# Substitutions in a nanobody against a Thermofilum SWIM-type domain-containing protein

A tyrosine on a helix near the C terminus marks the site examined here on the target, a SWIM-type domain-containing protein from Thermofilum. The site also takes in a second helix, rich in polar side chains, and neighbouring loops. The binder is a 117-residue nanobody (VHH), numbered sequentially along its chain. Every structure and binding outcome below is computed, and none comes from measurement.

Target sequence: MRRRDPSRQEVRETLRQAEKLVKDSLETAKTDSLSEAIRQLYQVFPKEQWLERAVTRYLLATVEEQSRHTWLVKGVPELGDKKAYYLVTQVGDKYECSCYNAPFGWTRRKNICTHIAAVMLYKRRRYIDEYISDENNDY

Starting nanobody sequence: DVQLVESGGGVVQPGGSLRLSCVASGYTDDIIVRGWYRQAPGKEREKVAHIFSTGTVYYADSAKGRFTISRDESKNTVYLQMNSLRPEDTAAYYCRALQWYRDEHYWGQGTLVTVSS

Structure prediction before any mutation:
Amino acid sequence: MRRRDPSRQEVRETLRQAEKLVKDSLETAKTDSLSEAIRQLYQVFPKEQWLERAVTRYLLATVEEQSRHTWLVKGVPELGDKKAYYLVTQVGDKYECSCYNAPFGWTRRKNICTHIAAVMLYKRRRYIDEYISDENNDY
Amino acid sequence: DVQLVESGGGVVQPGGSLRLSCVASGYTDDIIVRGWYRQAPGKEREKVAHIFSTGTVYYADSAKGRFTISRDESKNTVYLQMNSLRPEDTAAYYCRALQWYRDEHYWGQGTLVTVSS
Repeated sequence: MRRRDPSRQEVRETLRQAEKLVKDSLETAKTDSLSEAIRQLYQVFPKEQWLERAVTRYLLATVEEQSRHTWLVKGVPELGDKKAYYLVTQVGDKYECSCYNAPFGWTRRKNICTHIAAVMLYKRRRYIDEYISDENNDY
Repeated sequence: DVQLVESGGGVVQPGGSLRLSCVASGYTDDIIVRGWYRQAPGKEREKVAHIFSTGTVYYADSAKGRFTISRDESKNTVYLQMNSLRPEDTAAYYCRALQWYRDEHYWGQGTLVTVSS
């Protein structure tokens, strides 16, 4: 079942939550997987407002994994999106999004869209969770 | 590919100290966490500590207060300073790294720590 579109108020509230979460993650050494994923993404792309938008997309549950290397990202009109969904794909070490034909580098290209950033945040959090849980009972 | 090489193990008396080193080489881009694990004879491998690329650290209960994980980014090296060593710290110590973009975990060969009189 498709999740209903968030209201304008829900998006604004989530953006405020994202602003606080980004600030707290960057200013503290919290060890939870989401805070660490936010800090890691900032380390690569040190743009707070861009990161806040990516976190907003993540908190609104817009990212849906389709396969190991493909994700759908639900559009959010209040964040400037014109399409209902965006397709993000990973090809080798690079990510592509259906919103642009511009090349994206995962480490050296700084002009990536926040749809890709939301996918990166989703994936980093999952990998950090898996790494942390590995100490207990997983391969 | 990433290669991890541990060093610094040896034989020490109870109460002694050792500093383990783990040097990473090869394609080390996007290593997001490195950690130390240990395996004593007849026991399962367990995490001792890890450090994320951001500097955030974690310690298992058995290590907290006695061991310190740190890094030197210029040398691609992660350290484990082990103080107040006890016989139950006797184990093979392994370095582990996670490289995000390749979804790869790497292990070193291990370095042996023996704590005995």

In the starting model, the binder's CDR2 meets target Glu36, Arg39, Gln40 and Gln43, while CDR3 lies along target Lys123, Arg124 and Tyr127. All three CDRs touch the tyrosine, Tyr131. Each design makes one substitution in the running best, which is initially the starting nanobody.

## Design 1: p.Val57Tyr

With p.Val57Tyr, the nanobody is likely a poorer binder than the running best. Val57 in CDR2 only grazes target Thr31, and the tyrosine variant has no reliably modelled complex. So marginal a contact does not explain the loss, although a bulky ring might disturb the loop.

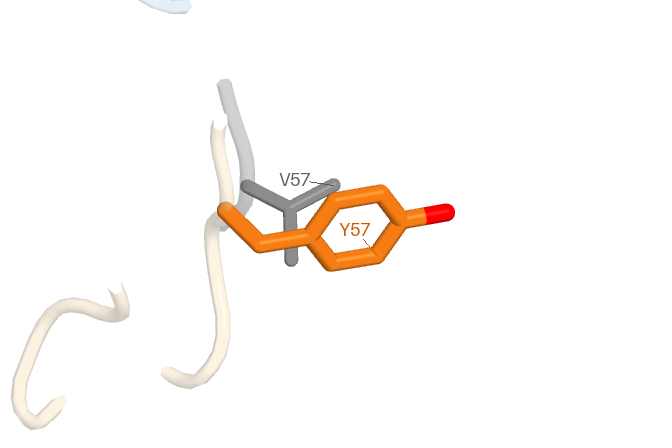
The p.Val57Tyr site, with the old side chain in gray and the new one in orange; target residues, blue in these close-ups, are too distant to be drawn here. Throughout, dashed lines are the polar contacts of just the one model drawn; the description keeps to bonds found in a majority of the models.

## Design 2: p.Asp103Tyr

The predicted outcome of p.Asp103Tyr for target engagement is essentially no change. Asp103 in CDR3 rests against target Tyr127. Tyrosine keeps that contact and reaches target Glu130, to which it hydrogen-bonds, but binder Trp100 loses touch with target Tyr95. The gain and loss may cancel, and the substitution is not kept.

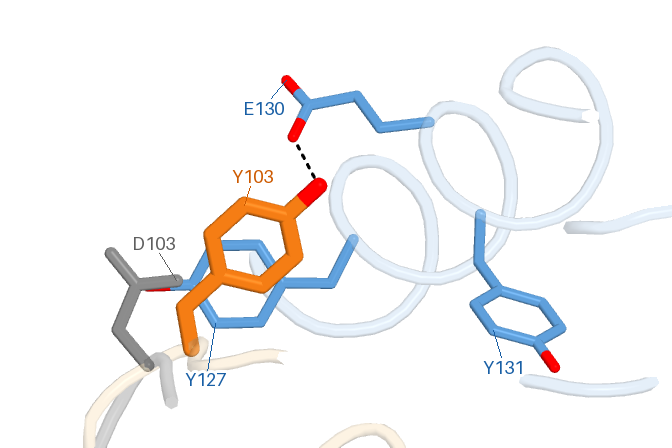
The p.Asp103Tyr site with target Tyr127, Glu130 and Tyr131.

## Design 3: p.Asp30Tyr

The p.Asp30Tyr substitution is predicted to impair binding. Asp30 in CDR1 has no persistent contact with the target, yet replacing it leaves the nanobody's placement uncertain. The contacts offer no explanation, and the running best stands.

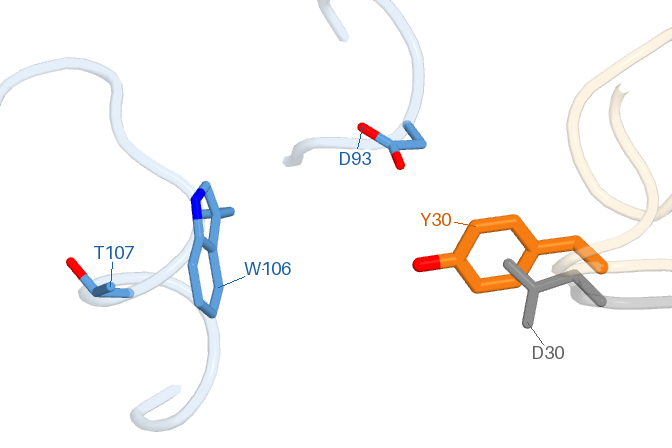
The p.Asp30Tyr site with target Asp93, Trp106 and Thr107.

## Design 4: p.Tyr58Arg

Binding after p.Tyr58Arg is expected to be weaker. Tyr58 in CDR2 lies against target Glu135 and hydrogen-bonds to it. Arginine could in principle pair with that carboxylate, but no dependable binding mode emerges. The flat, comparatively rigid ring may matter more here than a complementary charge.

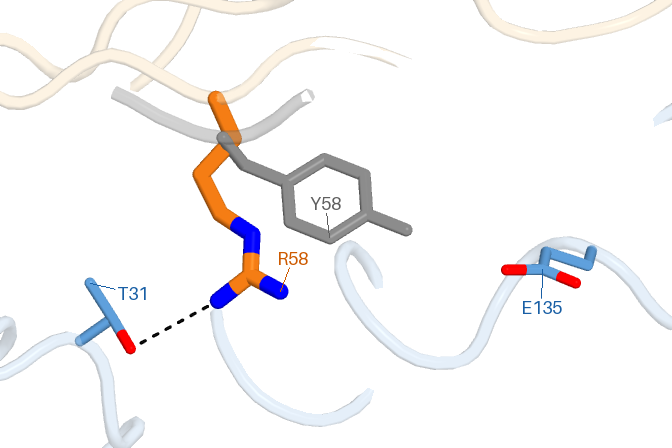
The p.Tyr58Arg site with target Thr31 and Glu135.

## Design 5: p.Thr54Glu

With p.Thr54Glu, the nanobody is likely a much poorer binder than the running best. Thr54 in CDR2 hydrogen-bonds to target Glu36 and nestles against Glu36, Arg39 and Gln40 on the same helix. The variant cannot be placed with confidence. Glutamate plausibly crowds this spot and sets a negative charge beside the target's own.

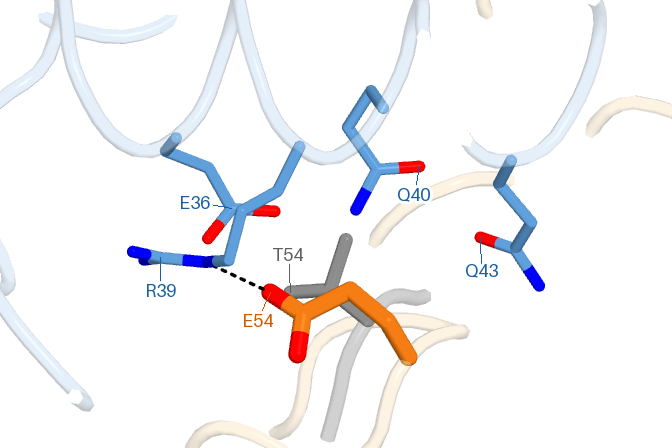
The p.Thr54Glu site with target Glu36, Arg39, Gln40 and Gln43.

## Design 6: p.Thr54Ser

The computed outcome of p.Thr54Ser for target engagement is a loss. Serine retains a hydroxyl that could bond to target Glu36, but the modelled complex is unreliable. Threonine's methyl group probably contributes too, by filling space against the helix or orienting the hydroxyl.

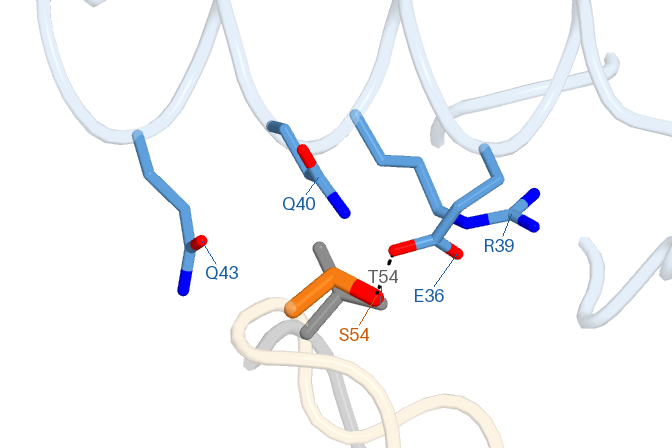
The p.Thr54Ser site with target Glu36, Arg39, Gln40 and Gln43.

## Design 7: p.Thr54Gly

The p.Thr54Gly substitution is predicted to impair binding severely. Glycine removes both the hydroxyl that bonds to target Glu36 and the bulk that meets the helix, and no well-defined complex results. The larger loss than with serine suggests that the hydroxyl is valuable, though added backbone flexibility may also count.

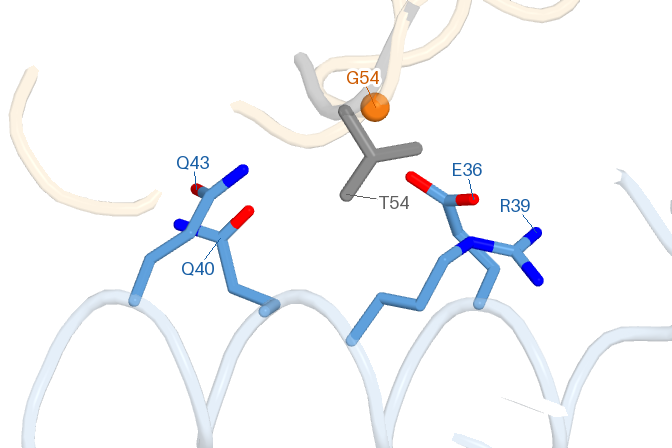
The p.Thr54Gly site with target Glu36, Arg39, Gln40 and Gln43.

## Design 8: p.Thr54Gln

Binding after p.Thr54Gln is expected to be much weaker. Glutamine is neutral and can donate hydrogen bonds, yet it also leaves the docking unresolved. Charge alone is therefore unlikely to explain the glutamate result, and both side chains may be too long to sit beside target Glu36.

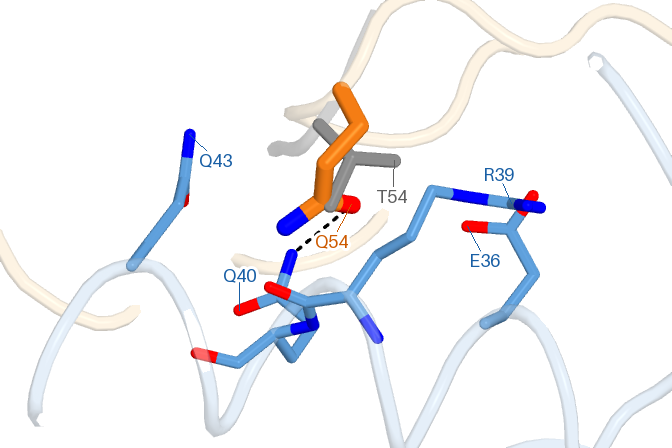
The p.Thr54Gln site with target Glu36, Arg39, Gln40 and Gln43.

## Design 9: p.Trp100Ile

With p.Trp100Ile, the nanobody is likely a better binder than the running best. Trp100 in CDR3 spans target Tyr95, Met120, Lys123, Arg124 and Tyr127. Isoleucine gives up the first two, keeps the others, and forms a hydrogen bond from its backbone to Lys123. Elsewhere, binder Asp103 now touches target Arg68, and binder Trp107 touches target Tyr139. The smaller hydrophobic side chain may let the loop settle closer to the helix. This design becomes the running best.

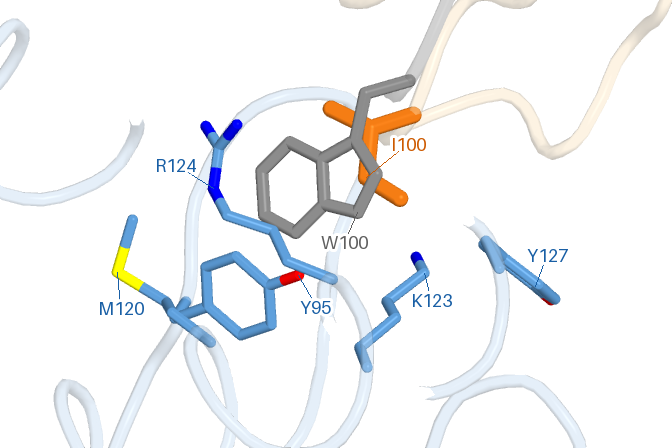
The p.Trp100Ile site with target Tyr95, Met120, Lys123, Arg124 and Tyr127.

## Design 10: p.Ser53Gly

The predicted outcome of p.Ser53Gly for target engagement is a large loss. In the starting model, this CDR2 serine hydrogen-bonds to target Gln43 through both side chain and backbone. Glycine lacks the hydroxyl and may loosen the turn that carries Thr54, and the variant has no trustworthy bound arrangement.

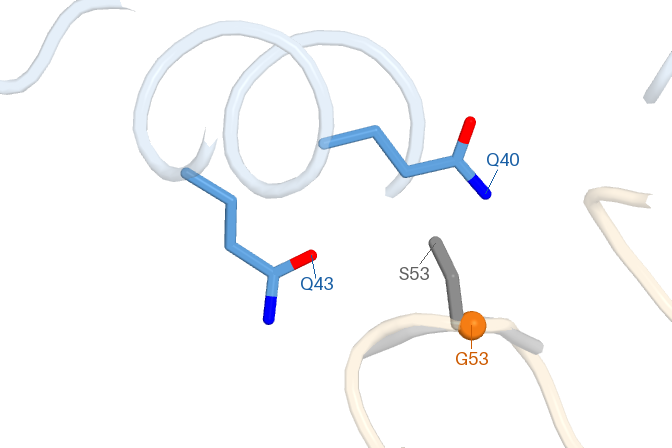
The p.Ser53Gly site with target Gln40 and Gln43.

## Design 11: p.Phe52His

The p.Phe52His substitution is predicted to impair binding sharply. Phe52 in CDR2 bridges two target helices, touching Glu36 on one and Ile128 and Ile132 on the other. With histidine, the complex becomes uncertain. A smaller, more polar ring is presumably a poor partner for the two isoleucines.

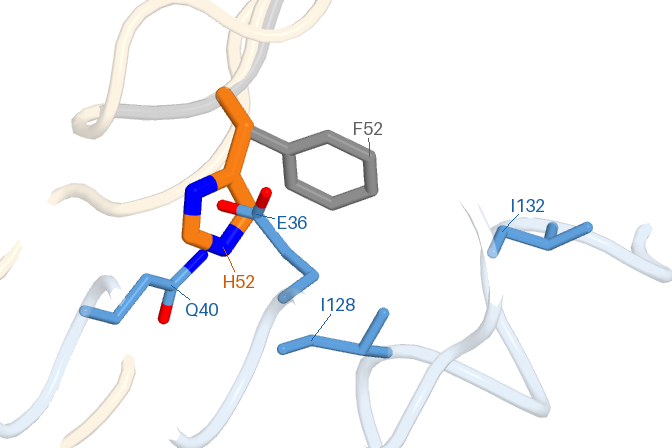
The p.Phe52His variant laid onto the earlier design's pose, with target Glu36, Gln40, Ile128 and Ile132.

## Design 12: p.Thr54Ile

Binding after p.Thr54Ile is expected to be much weaker. In the running best, Thr54 still bonds to target Glu36 and also contacts Arg39, Gln40 and Gln43. Isoleucine shares its β-branching but is larger and has no hydroxyl, and no convincing complex forms. Together, the variants suggest that this position needs both a hydroxyl and a compact, branched shape.

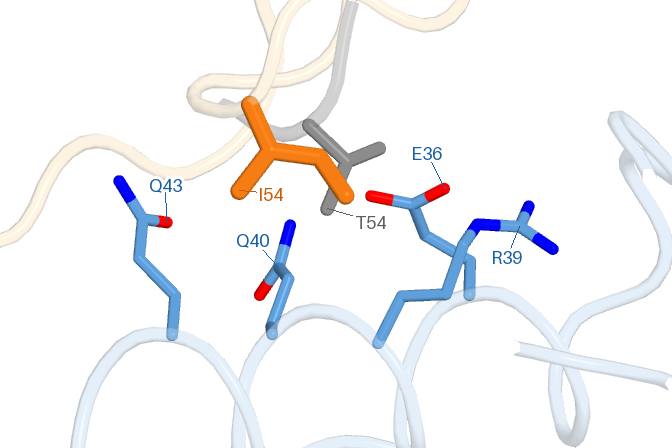
The p.Thr54Ile site with target Glu36, Arg39, Gln40 and Gln43.

## Design 13: p.Thr56Gln

With p.Thr56Gln, the nanobody is likely on par with the running best. Thr56 in CDR2 hydrogen-bonds to target Glu36 and Arg39. Glutamine trades those bonds for close contact with target Ala29 and Arg39, which may compensate. The position appears more forgiving than Thr54, but the substitution is not carried forward.

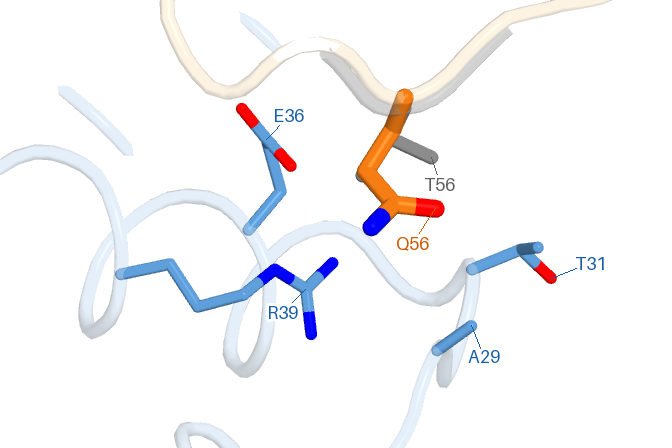
The p.Thr56Gln site with target Ala29, Thr31, Glu36 and Arg39.

## Design 14: p.Asp103Ser

The computed outcome of p.Asp103Ser for target engagement is an improvement. With Ile100 in place, Asp103 forms salt bridges with target Arg68 and Lys123 and hydrogen-bonds to Tyr127. Serine merely rests against Tyr127. Meanwhile, binder Ile32 gains contact with target Ile128, and the backbone of binder Arg96 bonds to target Tyr131.

The local contacts do not explain the gain, but a small neutral residue may allow better seating elsewhere. The earlier tyrosine result, obtained with Trp100, also suggests that the charge is dispensable. This design becomes the running best.

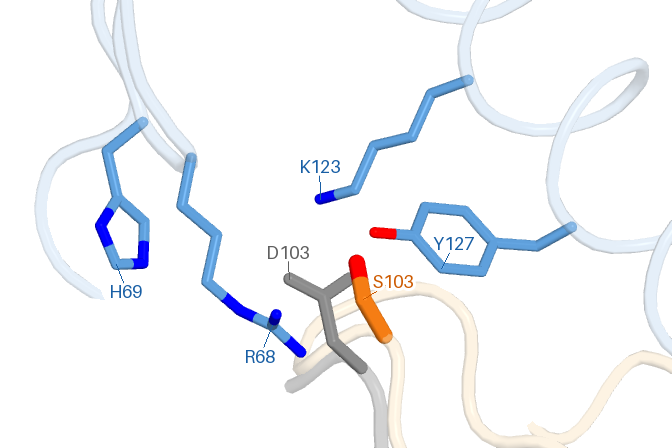
The p.Asp103Ser site with target Arg68, His69, Lys123 and Tyr127.

## Design 15: p.Arg96Thr

The p.Arg96Thr substitution is predicted to impair binding. Arg96, at the base of CDR3, lies against target Tyr131, bonds to it through the backbone, and forms a salt bridge with target Asp134. Threonine only brushes Tyr131, probably because it lacks the reach. Binder Ser103 gains a hydrogen bond to target Tyr127, but binder Ile32 parts from target Ile128, and binder Arg102 loses its backbone bond to target Arg68. Arg96 is retained.

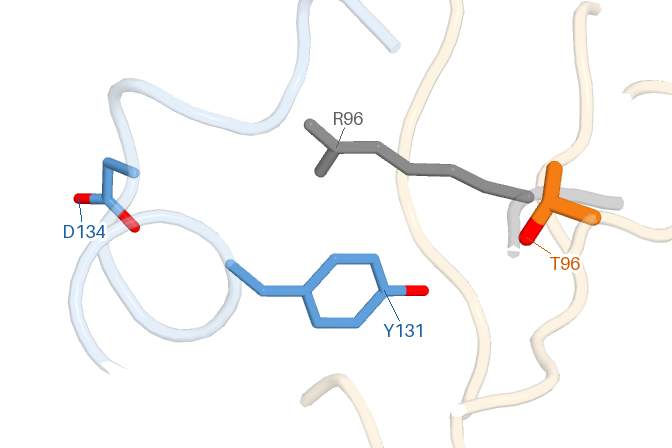
The p.Arg96Thr site with target Tyr131 and Asp134.

## Design 16: p.His50Phe

Binding after p.His50Phe is expected to be stronger. His50 in CDR2 contacts target Tyr131, whereas phenylalanine covers both Tyr131 and Ile132. In the binder's framework, Tyr37 now touches target Tyr131 and Asp134 and hydrogen-bonds to the Tyr131 backbone, while Lys47 loses its bond to that backbone. As at position 52, a nonpolar ring seems to suit this hydrophobic patch better than histidine. The substitution is kept.

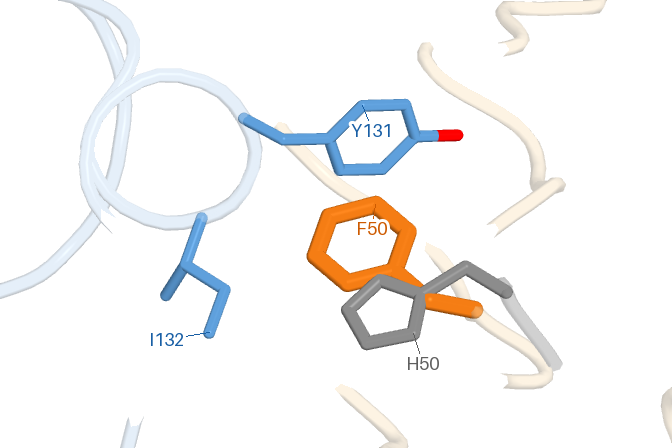
The p.His50Phe site with target Tyr131 and Ile132.

## The resulting nanobody

Design 16 is the best overall, combining p.His50Phe, p.Trp100Ile and p.Asp103Ser. It is predicted to bind far better than the starting nanobody, and its interface is modelled with confidence.

Final nanobody sequence: DVQLVESGGGVVQPGGSLRLSCVASGYTDDIIVRGWYRQAPGKEREKVAFIFSTGTVYYADSAKGRFTISRDESKNTVYLQMNSLRPEDTAAYYCRALQIYRSEHYWGQGTLVTVSS

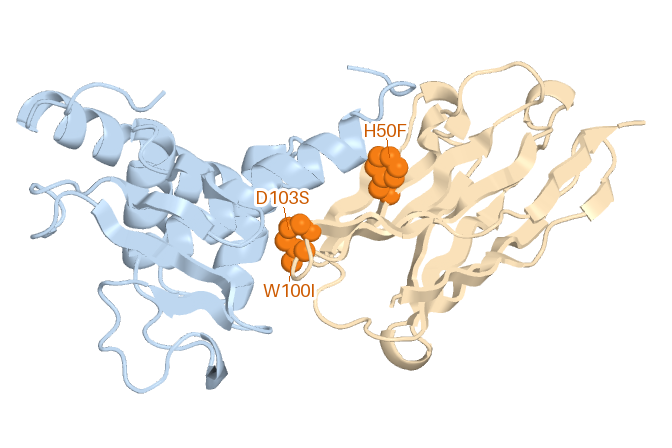
The whole final complex, with the target in pale blue, the binder in pale orange and the side chains that differ from the start as orange spheres.

## What the target asks of a binder

The predictions favor nonpolar cover for target Ile128, Tyr131 and Ile132, supplied by binder Phe50 and Phe52 with Ile32, Val33 and Leu98 alongside. Binder Tyr37 and Arg96 add hydrogen bonds to Tyr131, and position 96 fares better with arginine than with the short threonine.

Against the polar helix bearing target Glu36, Arg39, Gln40 and Gln43, the models favor small hydroxyl side chains: serine at binder position 53 and, above all, threonine at 54. Position 56 accepts threonine or glutamine. Beside target Lys123 and Tyr127, they prefer isoleucine to tryptophan at binder position 100, and serine to aspartate at 103, even at the cost of salt bridges.

The predictions disfavor histidine at binder positions 50 and 52, glycine at 53, every tested replacement of Thr54, and arginine at 58. They also disfavor tyrosine at 30 and 57, so a position with little target contact should not be assumed free to change.